# Changing a minibinder against a Cercospora RING-type protein

The target was a RING-type domain-containing protein from Cercospora.

Target sequence: MFFGLKKKEEPQPLKCDICKTWQPFRRFPCARIPRKCREHLSRDNPFKDLVICKECLARKLEEQIEVKPPGRISCPICKCTWGPTDVLGCLGKDEEGRRRRREYDYKLYELKEQSSDGFRWAL

Starting binder: QRIRDLSPEQFLERIAQDVEENPGVDAQLFMDRLLGLMKPEDFENPNNPLRRRAEEIYRKYFQ

Predicted starting complex, target first:
Amino acid sequence: MFFGLKKKEEPQPLKCDICKTWQPFRRFPCARIPRKCREHLSRDNPFKDLVICKECLARKLEEQIEVKPPGRISCPICKCTWGPTDVLGCLGKDEEGRRRRREYDYKLYELKEQSSDGFRWAL
Amino acid sequence: QRIRDLSPEQFLERIAQDVEENPGVDAQLFMDRLLGLMKPEDFENPNNPLRRRAEEIYRKYFQ
């Protein structure tokens, strides 16, 4: 007999607010989001501010990477800057995700060669 | 030489230099970058030269 905290909502589909499609729960971000941004983006928070699937999040980050310095990539909600670990963790795991990661890293390392701040600009 | 012109092997050496020079680069960041350089099947192949070099770097800086 199980009693107590066992959750029963696993794994209900969610509807992405961006692409408007219903998707399996596994397609929504969770642990790789910066800790402070999990409140408004994580699939595990029922009070999250935006229901965004992993693919749409990756595309929003990629859009920023295309037009912003790689040190200015930020949360789509609170606009706080995300570090490289957070950005890389959200760009995807498939072949397109590998391409996004490489493009981001190329830009990051090109910026580092232009700067004498060591790694500070990548912050 | 432009960063975009570097081979995966050459870029891995730039990552290694970054790891040595910057205590803010941790093992997760290094692994995330590796996954941008090689496919999962290449990473799982112990005879892949890039994978071998990545393991050497990992052992040197994160062990």

All structures and binding outcomes here were computed, not measured.

Round 1. Binder arginine 14 went to histidine and isoleucine 15 to valine, both in helix 1. Arg14 had packed on target Tyr109 and formed a salt bridge with Glu113; Ile15 had grazed Tyr109. Predicted binding was impaired, and the starting design remained the baseline. No reliable pose emerged, so any explanation, such as poorer coverage of Tyr109, was tentative.

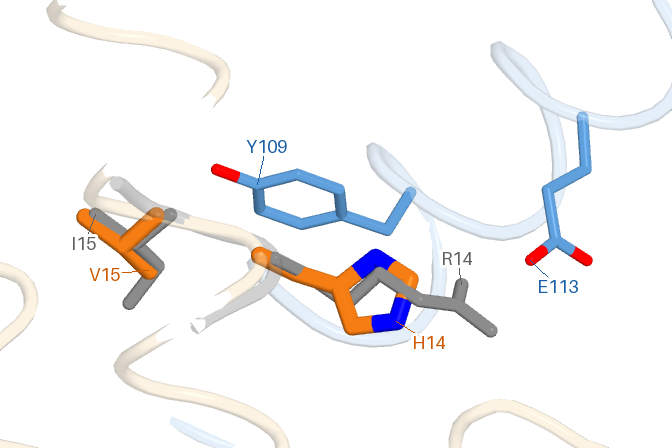
Arginine 14 to histidine and isoleucine 15 to valine near target Tyr109 and Glu113, with old side chains gray, new ones orange and target residues blue. Throughout, dashed lines are the polar contacts of just the one model drawn; the description keeps to bonds found in a majority of the models.

Round 2. Two binder loop positions changed: aspartate 26 to serine and asparagine 45 to aspartate. Asp26 had brushed target Thr85, while Asn45 had no lasting contact. The computed effect on binding was favorable, and both changes entered the baseline. Ser26 still only brushed Thr85, and the contacts did not explain the gain.

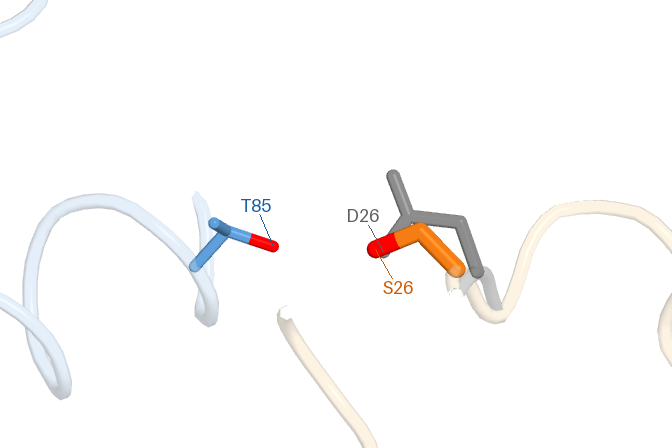
Aspartate 26 to serine beside target Thr85.

Round 3. Binder arginine 14 went to valine, and aspartate 32, in helix 2, to tyrosine. Arg14 had contacted target Tyr109 and Glu113; Asp32 had formed salt bridges with target Arg32 and Arg101 and packed on Leu88. The modelled complex was much tighter, and both changes were kept. Val14 packed on target Tyr109 and Trp121, Tyr32 on Thr85, Leu88 and Gly89, and binder Ile15 settled against Tyr109. Burying nonpolar surface probably outweighed the lost salt bridges, though neither change could be credited alone.

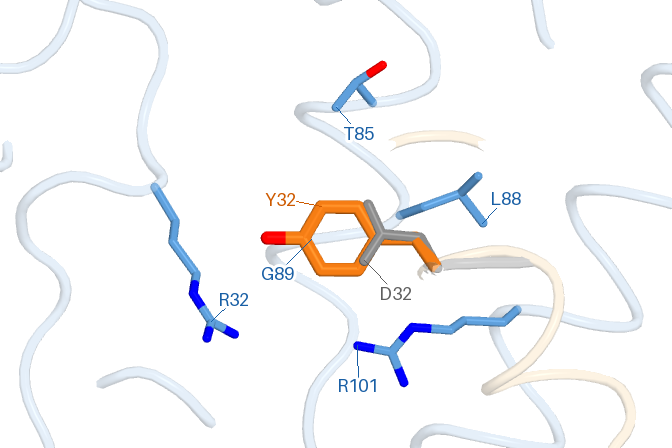
Aspartate 32 to tyrosine among target Arg32, Thr85, Leu88, Gly89 and Arg101.

Round 4. Binder isoleucine 15 went to arginine, and arginine 33, in helix 2, to isoleucine. Both had packed on target Tyr109; Arg33 had also hydrogen-bonded to it and formed a salt bridge with Asp105. The predicted interface was far worse than the baseline's. The variant could not be placed reliably. Isoleucine cannot make those polar bonds, and arginine may have suited the nonpolar contact at 15 poorly.

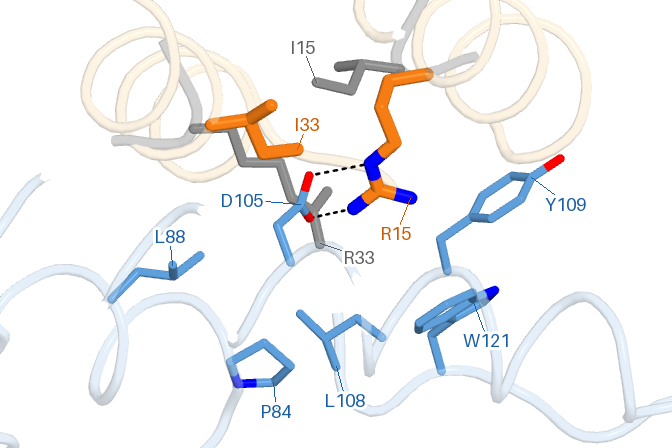
Arginine 33 to isoleucine and isoleucine 15 to arginine near target Asp105 and Tyr109.

Round 5. Binder glutamine 17 went to lysine and glycine 36 to leucine. Gln17, in helix 1, had grazed target Arg120 and Trp121; Gly36, in helix 2, had made a backbone hydrogen bond to Arg102. Predicted binding was severely impaired, and the baseline stood. With no dependable pose, crowding by leucine or repulsion between lysine and target Arg120 remained conjecture.

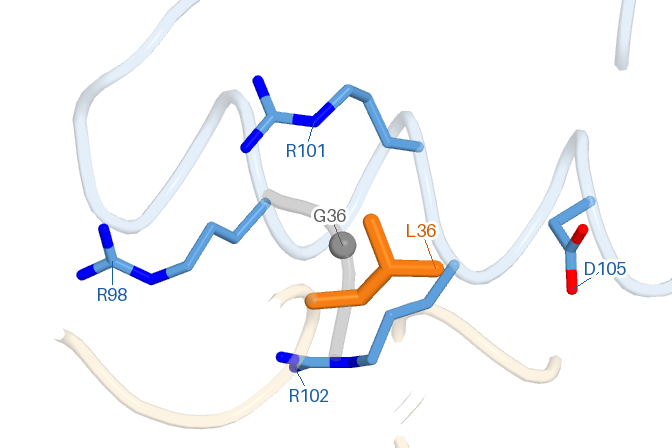
Glycine 36 to leucine near target Arg98, Arg101, Arg102 and Asp105.

Round 6. Binder isoleucine 15 went to valine and glutamine 17 to tyrosine. Ile15 had rested on target Tyr109, and Gln17 had skimmed Arg120 and Trp121. The computed effect was strongly detrimental, and neither change was kept. The pose was uncertain. Val15 had now appeared in two losing pairs, hinting that the larger isoleucine covered Tyr109 better.

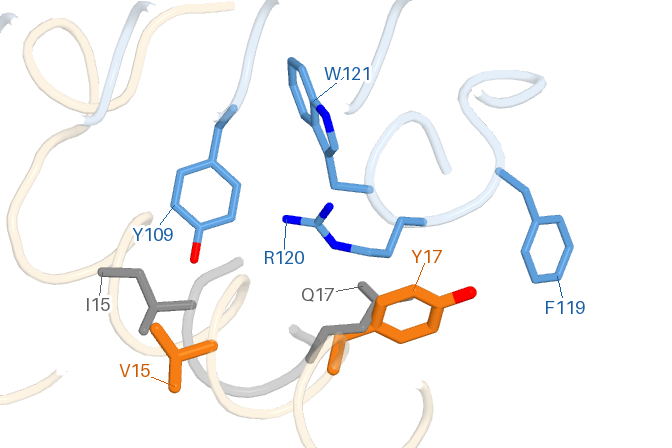
Glutamine 17 to tyrosine and isoleucine 15 to valine, overlaid on the earlier pose near target Tyr109, Arg120 and Trp121.

Round 7. Binder glutamate 9, in helix 1, went to glutamine, and methionine 31, in helix 2, to lysine. Neither had touched the target consistently. The complex was predicted to be tighter, and this became the baseline. The new residues also made no steady contact, and binder Gly36 and Leu37 lost their hold on target Arg102, so the contacts left the improvement unexplained.

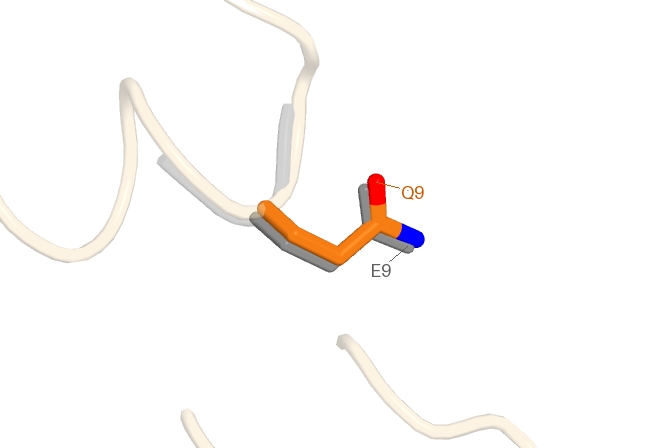
Glutamate 9 to glutamine, with no target residue close enough to draw.

Round 8. Binder phenylalanine 11, in helix 1, went to glutamate, and arginine 33 to tyrosine. Phe11 had packed on target Asp105, Tyr106 and Tyr109; Arg33 had bonded to Asp105 and Tyr109. The modelled interface fell far below the baseline's. No convincing pose was found. Placing a negative charge near Asp105 while removing its positive partner was a plausible cause.

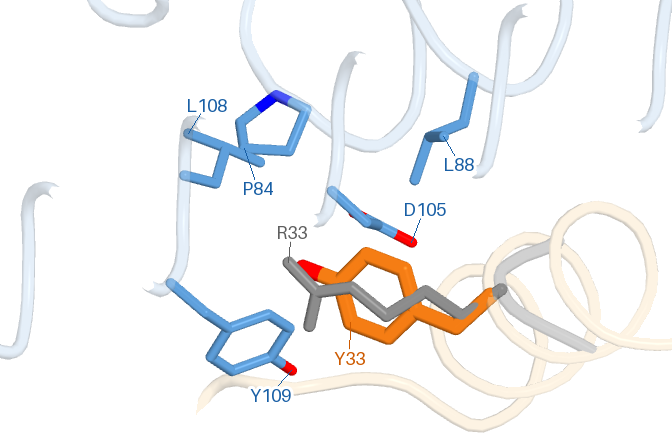
Arginine 33 to tyrosine, overlaid on the earlier pose near target Asp105 and Tyr109.

Round 9. Binder phenylalanine 11 went to leucine, and leucine 29, in helix 2, to alanine. Phe11 had lain against target Asp105, Tyr106 and Tyr109, and Leu29 against Pro84. Predicted binding was greatly impaired, and the pair was dropped. The placement was unreliable. Both replacements were nonpolar but smaller, suggesting that size or shape mattered at one or both sites.

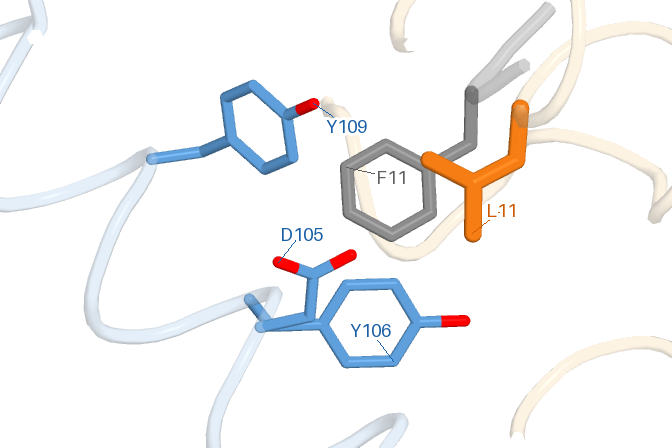
Phenylalanine 11 to leucine beside target Asp105, Tyr106 and Tyr109.

Round 10. Binder leucine 29 went to alanine and glycine 36 to serine. Leu29 had covered target Pro84, while Gly36 had lightly touched Arg98, Arg101 and Arg102. The predicted effect was highly detrimental, leaving the baseline in place. No trustworthy pose resulted. Alanine may have left Pro84 uncovered, or position 36 may have lacked room for any side chain, which would also fit round 5.

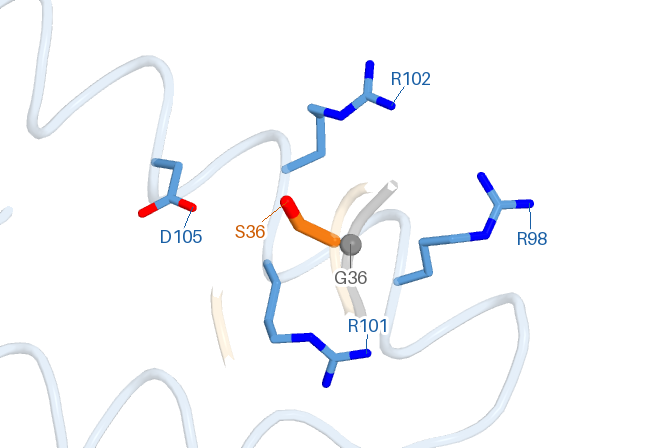
Glycine 36 to serine near target Arg98, Arg101 and Arg102.

Round 11. Binder isoleucine 3, in the opening loop, went to valine, and glutamine 17 to histidine. Ile3 had packed on target Tyr106, Tyr109, Glu110 and Trp121. In this baseline, Gln17 packed on Trp121 and Ala122 and hydrogen-bonded to the Ala122 backbone. The modelled complex was weaker, and the baseline held. Val3 reached only the tyrosines, His17 made no steady contact, and binder Asp18 lost Trp121. A looser grip around that tryptophan probably contributed.

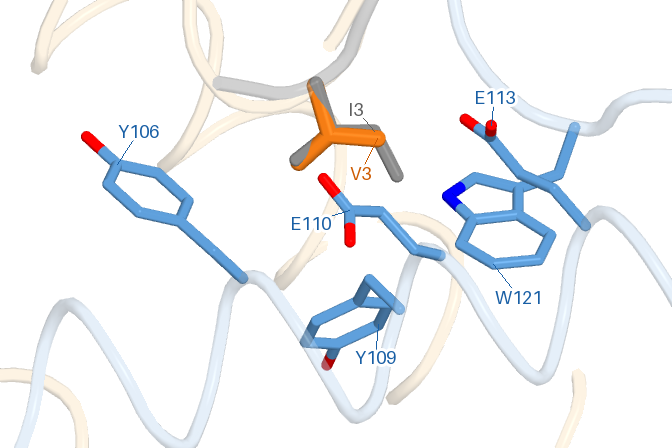
Isoleucine 3 to valine near target Tyr106, Tyr109, Glu110 and Trp121.

Round 12. Binder leucine 35, in helix 2, went to asparagine, and lysine 39, in the following loop, to leucine. They had packed on target Arg101 and Arg98, respectively. The predicted interface was much worse than the baseline's. Asn35 hydrogen-bonded to Arg101, Leu39 lost contact, and binder Pro40 met Arg98 instead. Binder Gln17 and Asp18 also let go of target Trp121. The new hydrogen bond apparently could not repay the lost packing.

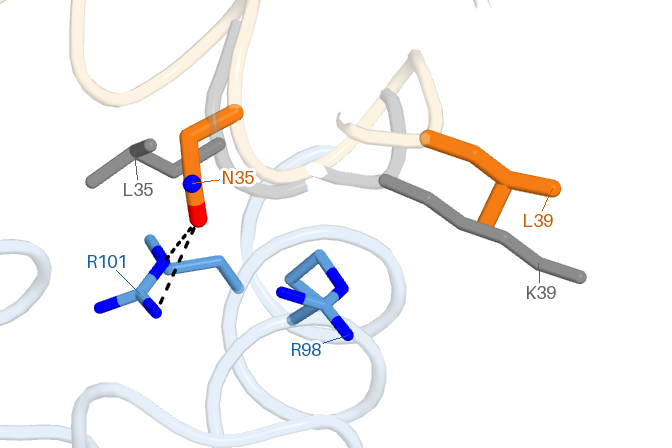
Leucine 35 to asparagine and lysine 39 to leucine beside target Arg98 and Arg101.

Round 13. Binder glutamine 17 went to proline and lysine 39 to serine. Gln17 had engaged target Trp121 and Ala122, and Lys39 had leaned on Arg98. Computed binding was badly impaired, and both changes were discarded. The pose was unresolved. Proline lacks a backbone hydrogen-bond donor and may have distorted helix 1, while serine was probably too short to reach Arg98.

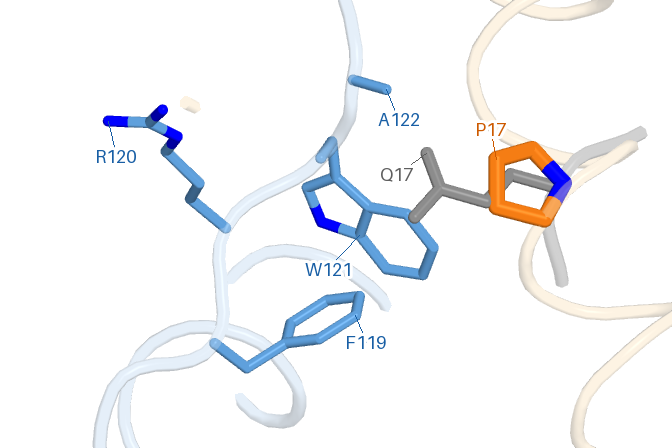
Glutamine 17 to proline, overlaid on the earlier pose near target Trp121 and Ala122.

Round 14. Binder arginine 4, in the opening loop, went to tyrosine, and proline 40, in helix 3, to glutamine. Arg4 had formed salt bridges with target Glu103 and Glu110 and packed on Tyr106; Pro40 had grazed Arg98. The modelled effect was strongly detrimental, so the baseline stayed. No firm pose emerged. Losing the positive charge between two glutamates seemed the likelier cause.

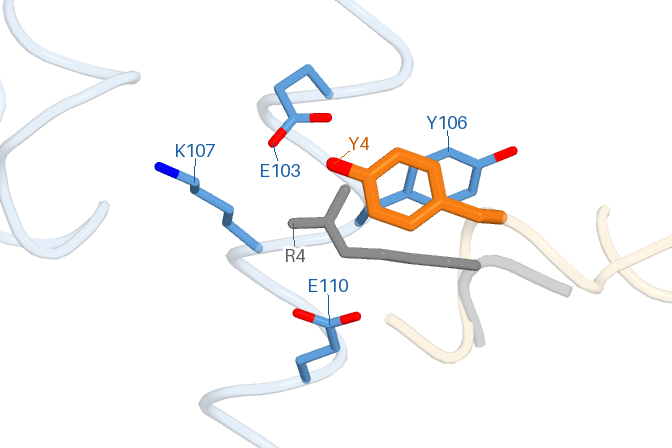
Arginine 4 to tyrosine, overlaid on the earlier pose near target Glu103, Tyr106 and Glu110.

Round 15. Binder glutamine 10, in helix 1, went to tyrosine, and asparagine 22, in a loop, to aspartate. They had only brushed target Leu123 and Lys112, respectively. The complex was predicted to be weaker, and neither change was adopted. Tyr10 made no steady contact. Asp22 hydrogen-bonded to the backbone of target Trp121, which gained binder Val25, Leu29 and Arg33 as neighbors but lost Ile3. Binder Arg4 lost its salt bridge to target Glu110. The rearrangement seemingly cost more than it gained.

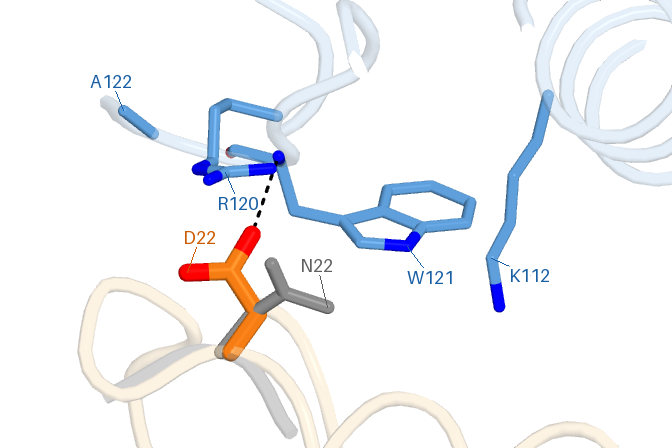
Asparagine 22 to aspartate near target Lys112 and Trp121.

Round 16. Binder arginine 4 went to glutamine, and methionine 38, in a loop, to phenylalanine. Arg4 had paired with target Glu103 and Glu110, while Met38 had skimmed Arg98. The computed interface was far poorer than the baseline's. The variant had no credible pose. As in round 14, a neutral residue at 4 could not form salt bridges, although the accompanying change might have contributed.

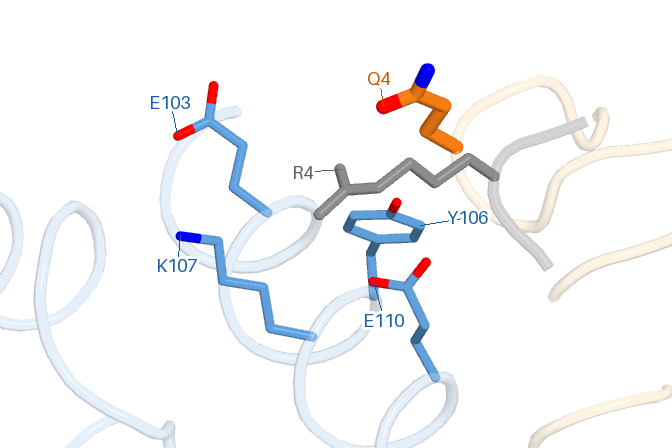
Arginine 4 to glutamine near target Glu103, Tyr106 and Glu110.

The best design came from round 7. It carried glutamate 9 to glutamine, arginine 14 to valine, aspartate 26 to serine, methionine 31 to lysine, aspartate 32 to tyrosine and asparagine 45 to aspartate. Its interface was confidently modelled, and its predicted binding was far better than the starting design's.

Final binder: QRIRDLSPQQFLEVIAQDVEENPGVSAQLFKYRLLGLMKPEDFEDPNNPLRRRAEEIYRKYFQ

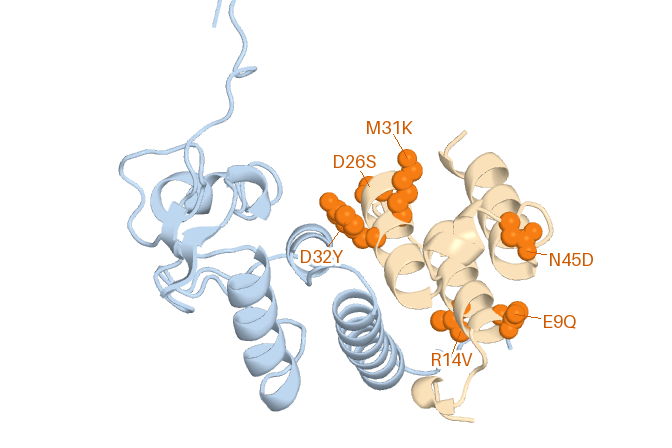
The final complex, with the target pale blue, the binder pale orange and side chains differing from the start as orange spheres.

Because changes came in pairs, lessons about single positions remained inferences. The predictions favored nonpolar binder side chains around target Tyr106, Tyr109 and Trp121, supplied by Ile3, Phe11, Val14 and Ile15. On helix 2, they favored Leu29 against target Pro84, an aromatic ring at 32 over Thr85, Leu88 and Gly89, and Leu35 against Arg101.

They also favored keeping well-matched polar partners: binder Arg4 for target Glu103 and Glu110, Arg33 for Asp105 and Tyr109, and Gln17 for the Ala122 backbone. Binder Asp18, never varied, paired with target Lys112, and the long Lys39 side chain lay against Arg98. They weighed against shrinking or charging the nonpolar residues at binder positions 3, 11, 15 and 29, neutralizing Arg4 or Arg33, replacing Gln17, and adding a side chain at Gly36.